Nanobody edits at the interface with the toxin RelE

The starting design is a 118-residue nanobody set against RelE, a bacterial addiction module toxin. All structures and outcomes described here come from computation, and none has been measured.

Target sequence: MSLKLFRTKIFLKEYQKLSMNDQHYAKYVAYVTALLTNQPLPPEALDHPLKGNFQNYKEFHISGDLLVIYTIEENYLKLIRIGTHAQLFE

Starting nanobody: QVQLVESGGGLVQAGGSLRLSCVVSGSIFNVIYVGWYRQAPGKQRELVAAIYSDGRAVYVDSVKGRFTISKDNAKKTVYLQMNSLKPEDTADYFCNLRQSDGRRGSVWGQGTQVTVSS

Predicted structure:
């Protein structure tokens, strides 16, 4: 069974500021689709859990510095944040 | 503080080989992976390969079979062996250390230039 999608208000604002090229956008679509359908992300996404203030979250990489912070709970894929490492963590 | 210093770049003919080194110094916390990224002029920085703390390696399709990432924990060094180099591999190569604490979780080196002539 596939998950339902939820995007936070912060994610939506951050997404609107992005300018993905077609290759990055294709990866974003492919990876979100894989998560929605309970399929593993490819190794190059470097999907991994976070700790500390983010201990219930995971991140995957679209390309370069661009990453998505997400969680899966209550049959939802929740997209929390999107941006570069500097935008999100520094 | 963690510092990364890359070395081993240079000019090489197509079909040649180079080995990049990334030396990690300073206080290290819960390393997830060390990755090599590259950036050609006018392009975004892109992943090339990464090695997890448990030794598992990841490669992008364009370098599979040609590049090998490895580490030497005693020397705190991560290597990128680049064989069968092509002109499209020309880029500035950066080492990235990713730690599990997201707020302090990413450290970059200054880069080392690789130029592959045809």

Residues are numbered sequentially along each chain, without an antibody numbering scheme. The nanobody's CDR1 and CDR2 cover a target loop carrying L46 and H48, and Y33 in CDR1 hydrogen-bonds to the target's H61. CDR3 reaches the target's K51, E59 and H85, while framework residues meet its H24, E44, G64 and D65. Each variant edits the nanobody and is compared with the parent sequence, the best design so far.

1. What happens when Y52T in CDR2 is combined with R98P in CDR3? The pair is predicted to be deleterious. Y52 only grazes the target's L46 and D47, whereas R98 forms a salt bridge with its E59 and rests against H85. Proline cannot keep that bridge, but the variant has no reliable pose and the two effects cannot be separated.

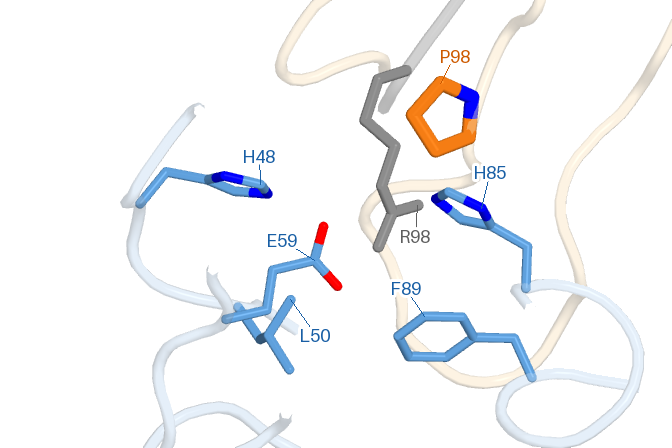
R98P among the target's H48, E59 and H85, with the old side chain gray, the new one orange and target residues blue. Dashes in these pictures mark polar contacts in a single prediction; the text goes by what most predictions agree on, which may be fewer bonds.

2. How does S100F in CDR3 fare? Computed binding goes down. S100 lies against the target's K51, and their backbones share a hydrogen bond. A phenyl ring may crowd this close approach, although the variant's placement is too uncertain to tell.

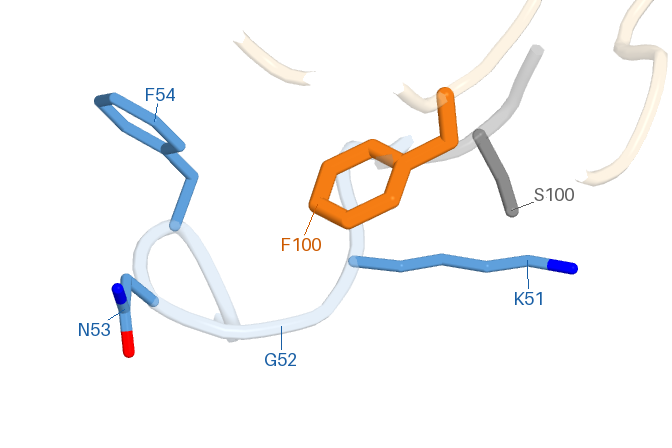
S100F beside the target's K51, G52, N53 and F54.

3. What does Y52L do? It is predicted to be deleterious, and no dependable pose emerges. Tyrosine's contact with the target's L46 and D47 is light, yet its flat ring may offer something that branched leucine cannot.

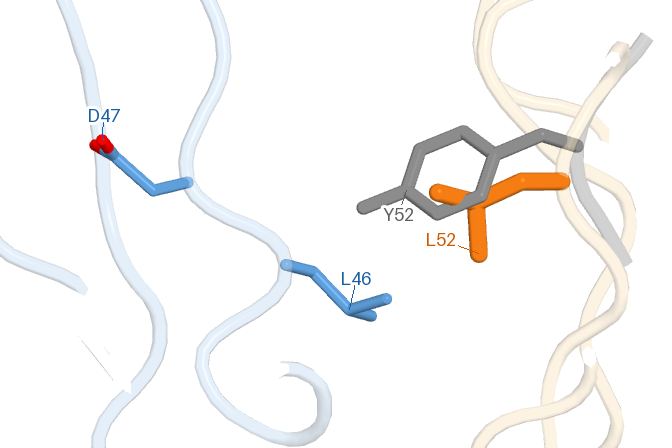
Y52L with the target's L46 and D47.

4. What comes of R103I in CDR3? The prediction is neutral. R103 just brushes the target's N53, F54 and F89, so it probably contributes little. The variant's pose is uncertain, leaving any isoleucine contacts unknown.

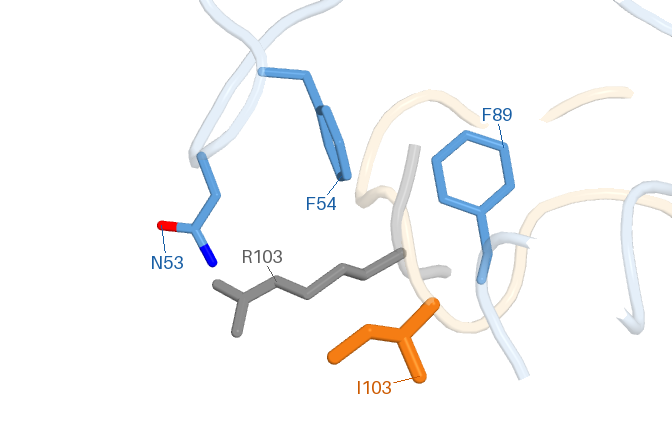
R103I near the target's N53, F54 and F89.

5. What is the effect of I32W in CDR1? Computed binding falls. I32 sits against the target's H48, and the far larger tryptophan may not fit there. Without a trustworthy pose, that remains an inference.

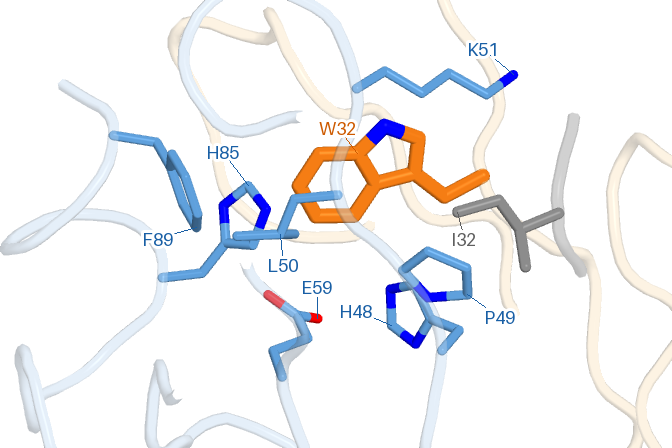
I32W with the target's H48, P49, L50 and K51.

6. How does Y52W compare with the parent sequence? It is predicted to be beneficial and is carried forward. Where tyrosine skims the target's L46 and D47, tryptophan settles against L46 and H48. Together with the leucine result, this suggests that the loop suits a broad aromatic surface.

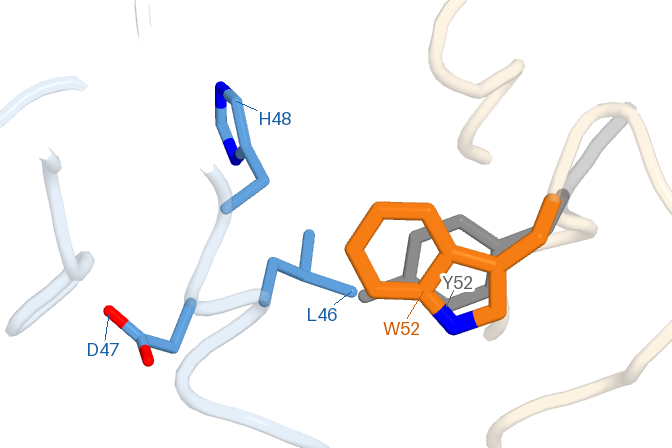
Y52W with the target's L46, D47 and H48.

7. What does R98P do alone? Computed binding drops sharply, and the variant cannot be placed with confidence. The salt bridge to the target's E59 is no longer possible, and proline may also distort the base of CDR3.

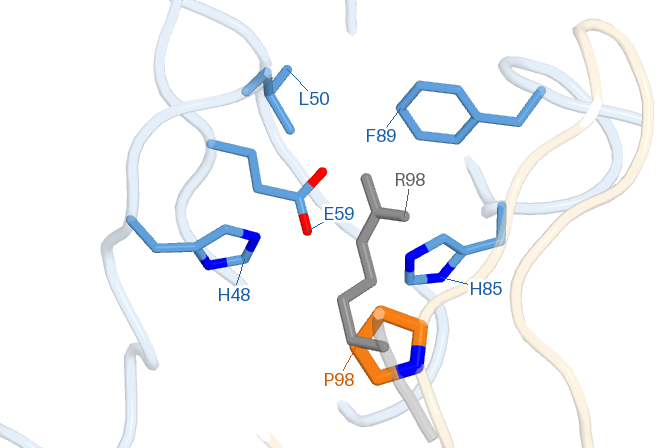
R98P, laid onto the earlier design's pose, with the target's H48, E59 and H85.

8. What follows from D101G with G105S in CDR3? The pair is predicted to be neutral. Position 101 has no lasting target contact either way, while S105 gains a faint touch on the target's H85 and F89. The nanobody's R98 and W108 gain contacts as V58 and S100 lose some, so the shifts may cancel.

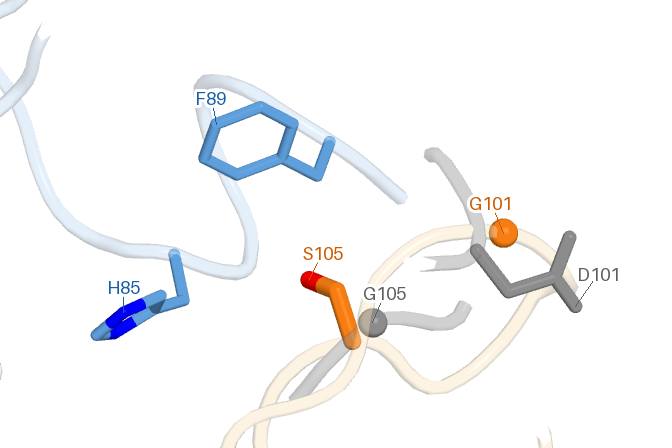
G105S and D101G, with the target's H85 and F89.

9. How does S106L in CDR3 turn out? Computed binding goes up, and the edit joins the parent sequence. Both residues lie against the target's H85, but leucine offers its ring more nonpolar surface. The framework's W108 also gains contact with the target's G64 and a hydrogen bond to D65, which may contribute.

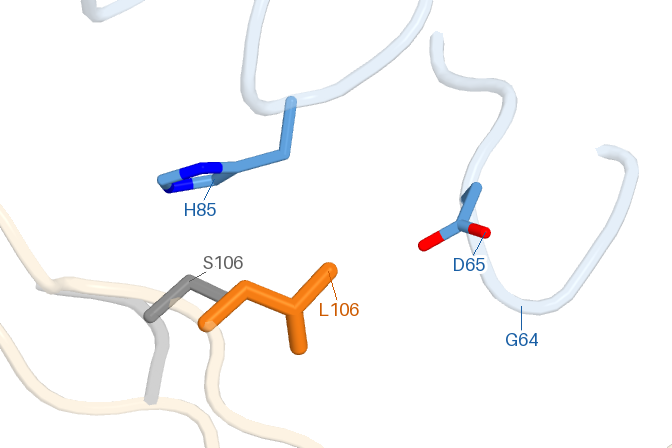
S106L with the target's G64, D65 and H85.

10. What about L106Y at the same position? This edit is predicted to be deleterious. Tyrosine keeps the target's H85, reaches H61 and G64, and hydrogen-bonds to the G64 backbone. However, the nanobody's W108 no longer rests against D65, so the ring may earn its contacts at a neighbor's expense.

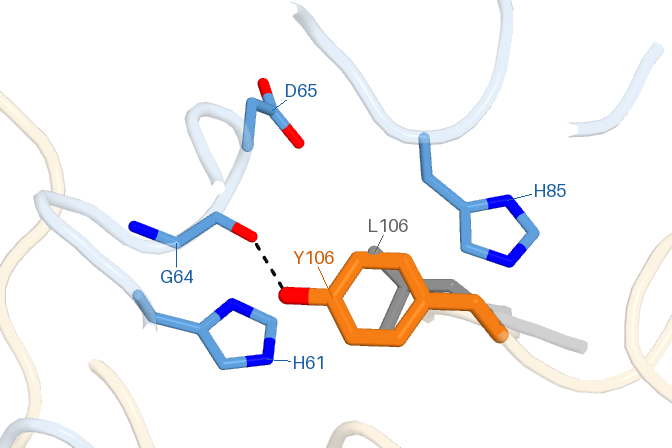
L106Y with the target's H61, G64, D65 and H85.

11. What do Y33F in CDR1 and Q99R in CDR3 do together? Computed binding rises, and both are kept. Losing the hydroxyl removes the hydrogen bond to the target's H61, but F33 nestles against L46, H48 and H61. Position 99 has no steady target contact before or after. Closer ring packing is a plausible cause, though neither edit is tested alone.

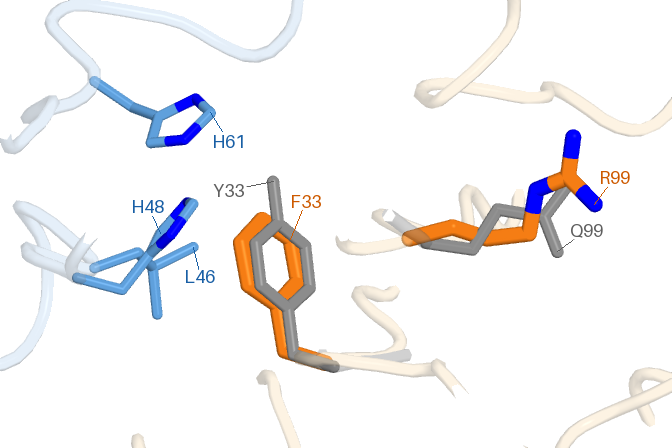
Y33F and Q99R, with the target's L46, H48 and H61.

12. Does D101A make a difference? Computed binding stays about level. Neither residue holds a contact with the target, which may be why removing the charge matters little. The edit is not retained here.

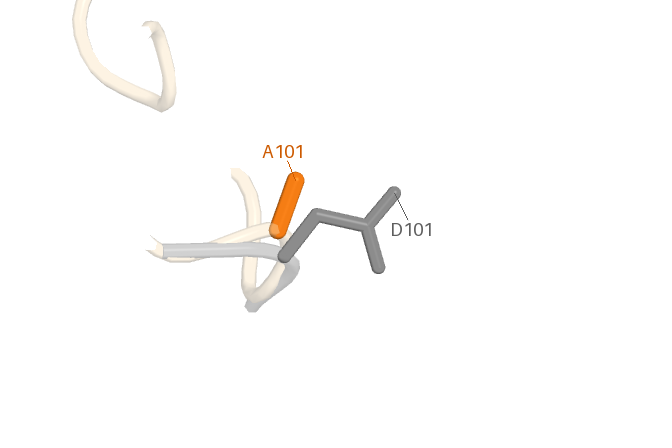
D101A, with no target residue close enough to draw.

13. What results from V34T in CDR1? It is predicted to be neutral. Valine and threonine are similar in shape, and neither engages the target steadily.

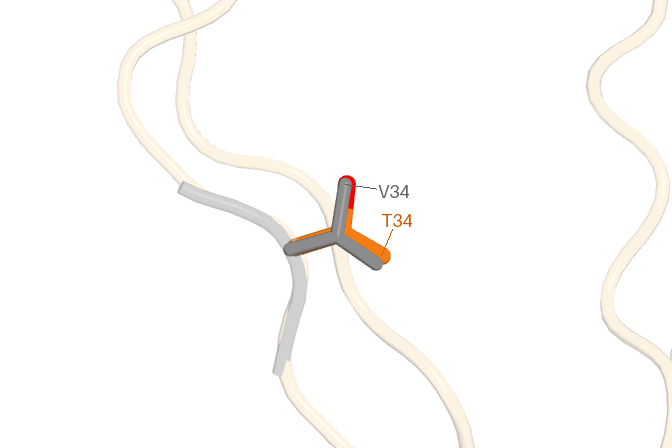
V34T, with no target residue near enough to appear.

14. What happens on reverting with W52Y? The reversion is predicted to be strongly deleterious. Tyrosine keeps the target's L46 but loses H48, and a new contact between the framework's Q44 and the target's H24 does not compensate. Spanning both loop residues appears to be what makes tryptophan valuable.

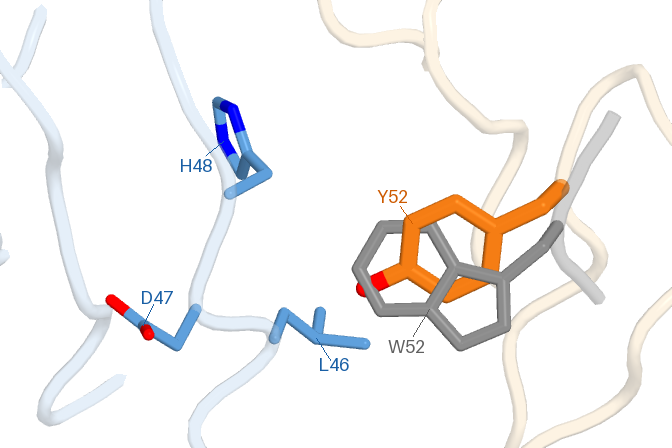
W52Y with the target's L46, D47 and H48.

15. How does D101A fare alongside R104G in CDR3? The pair is predicted to be beneficial, and both edits are carried forward. R104 only skirts the target's H85 and E90, whereas G104 hydrogen-bonds to E90 through its backbone, perhaps because glycine lets the loop bend closer. A101 lightly touches H85, and the nanobody's V58 loses the target's E44. Since D101A alone is neutral on the same parent sequence, R104G is the likelier driver, though the two may cooperate.

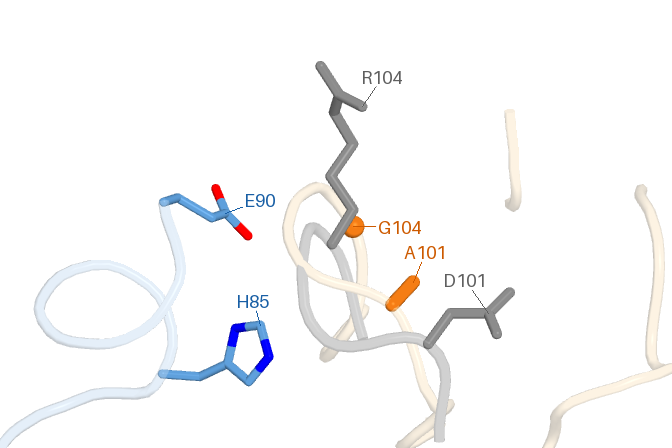
R104G and D101A, with the target's H85 and E90.

16. What does R98Q do? Computed binding goes down steeply. Glutamine keeps a hydrogen bond to the target's H85 but loses both the packing there and the salt bridge to E59, while the nanobody's A101 picks up the target's F89. As with proline, losing the positive charge is the likely cost, here in an edit far less apt to strain the backbone.

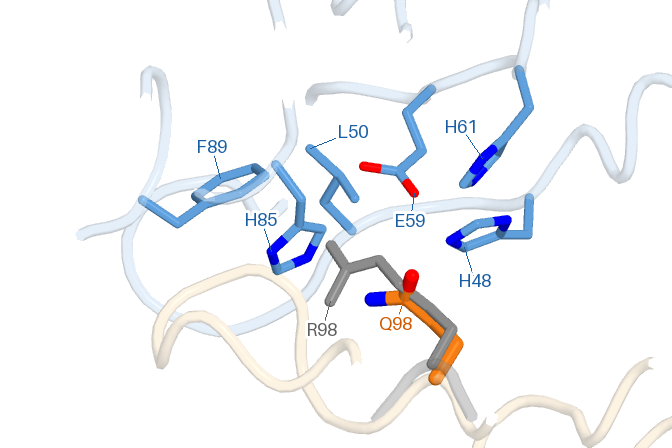
R98Q with the target's H48, E59, H61 and H85.

The best design overall is variant 15, carrying Y33F, Y52W, Q99R, D101A, R104G and S106L. Its predicted binding is far better than the starting design's, and its interface is modelled with confidence.

Final nanobody: QVQLVESGGGLVQAGGSLRLSCVVSGSIFNVIFVGWYRQAPGKQRELVAAIWSDGRAVYVDSVKGRFTISKDNAKKTVYLQMNSLKPEDTADYFCNLRRSAGRGGLVWGQGTQVTVSS

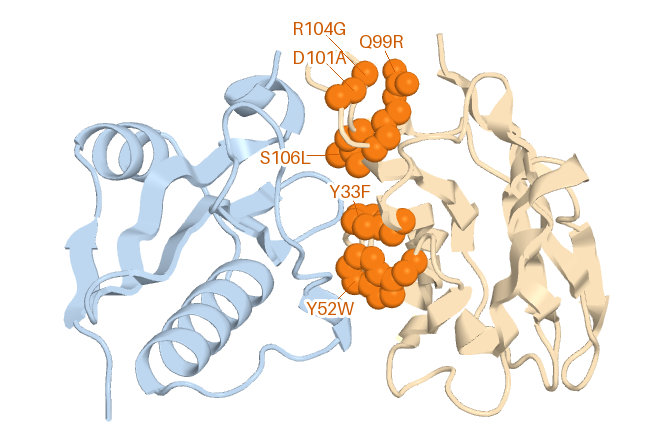
The final complex, with the target pale blue, the nanobody pale orange and side chains that differ from the start as orange spheres.

Against RelE, the predictions favor aromatic cover over the target's L46 and H48, with tryptophan at nanobody position 52 most clearly supported and F33 and I32 alongside. They favor arginine at 98, paired with the target's E59, and a medium-sized nonpolar residue at 106, where leucine meets H85 and leaves W108 against G64 and D65. Glycine at 104, with its backbone bonded to the target's E90, also appears helpful.

The edits tried singly at 34, 101 and 103 change little. The predictions argue against replacing R98 with an uncharged residue, using leucine or tyrosine at 52, or putting bulky rings at 32, 100 or 106.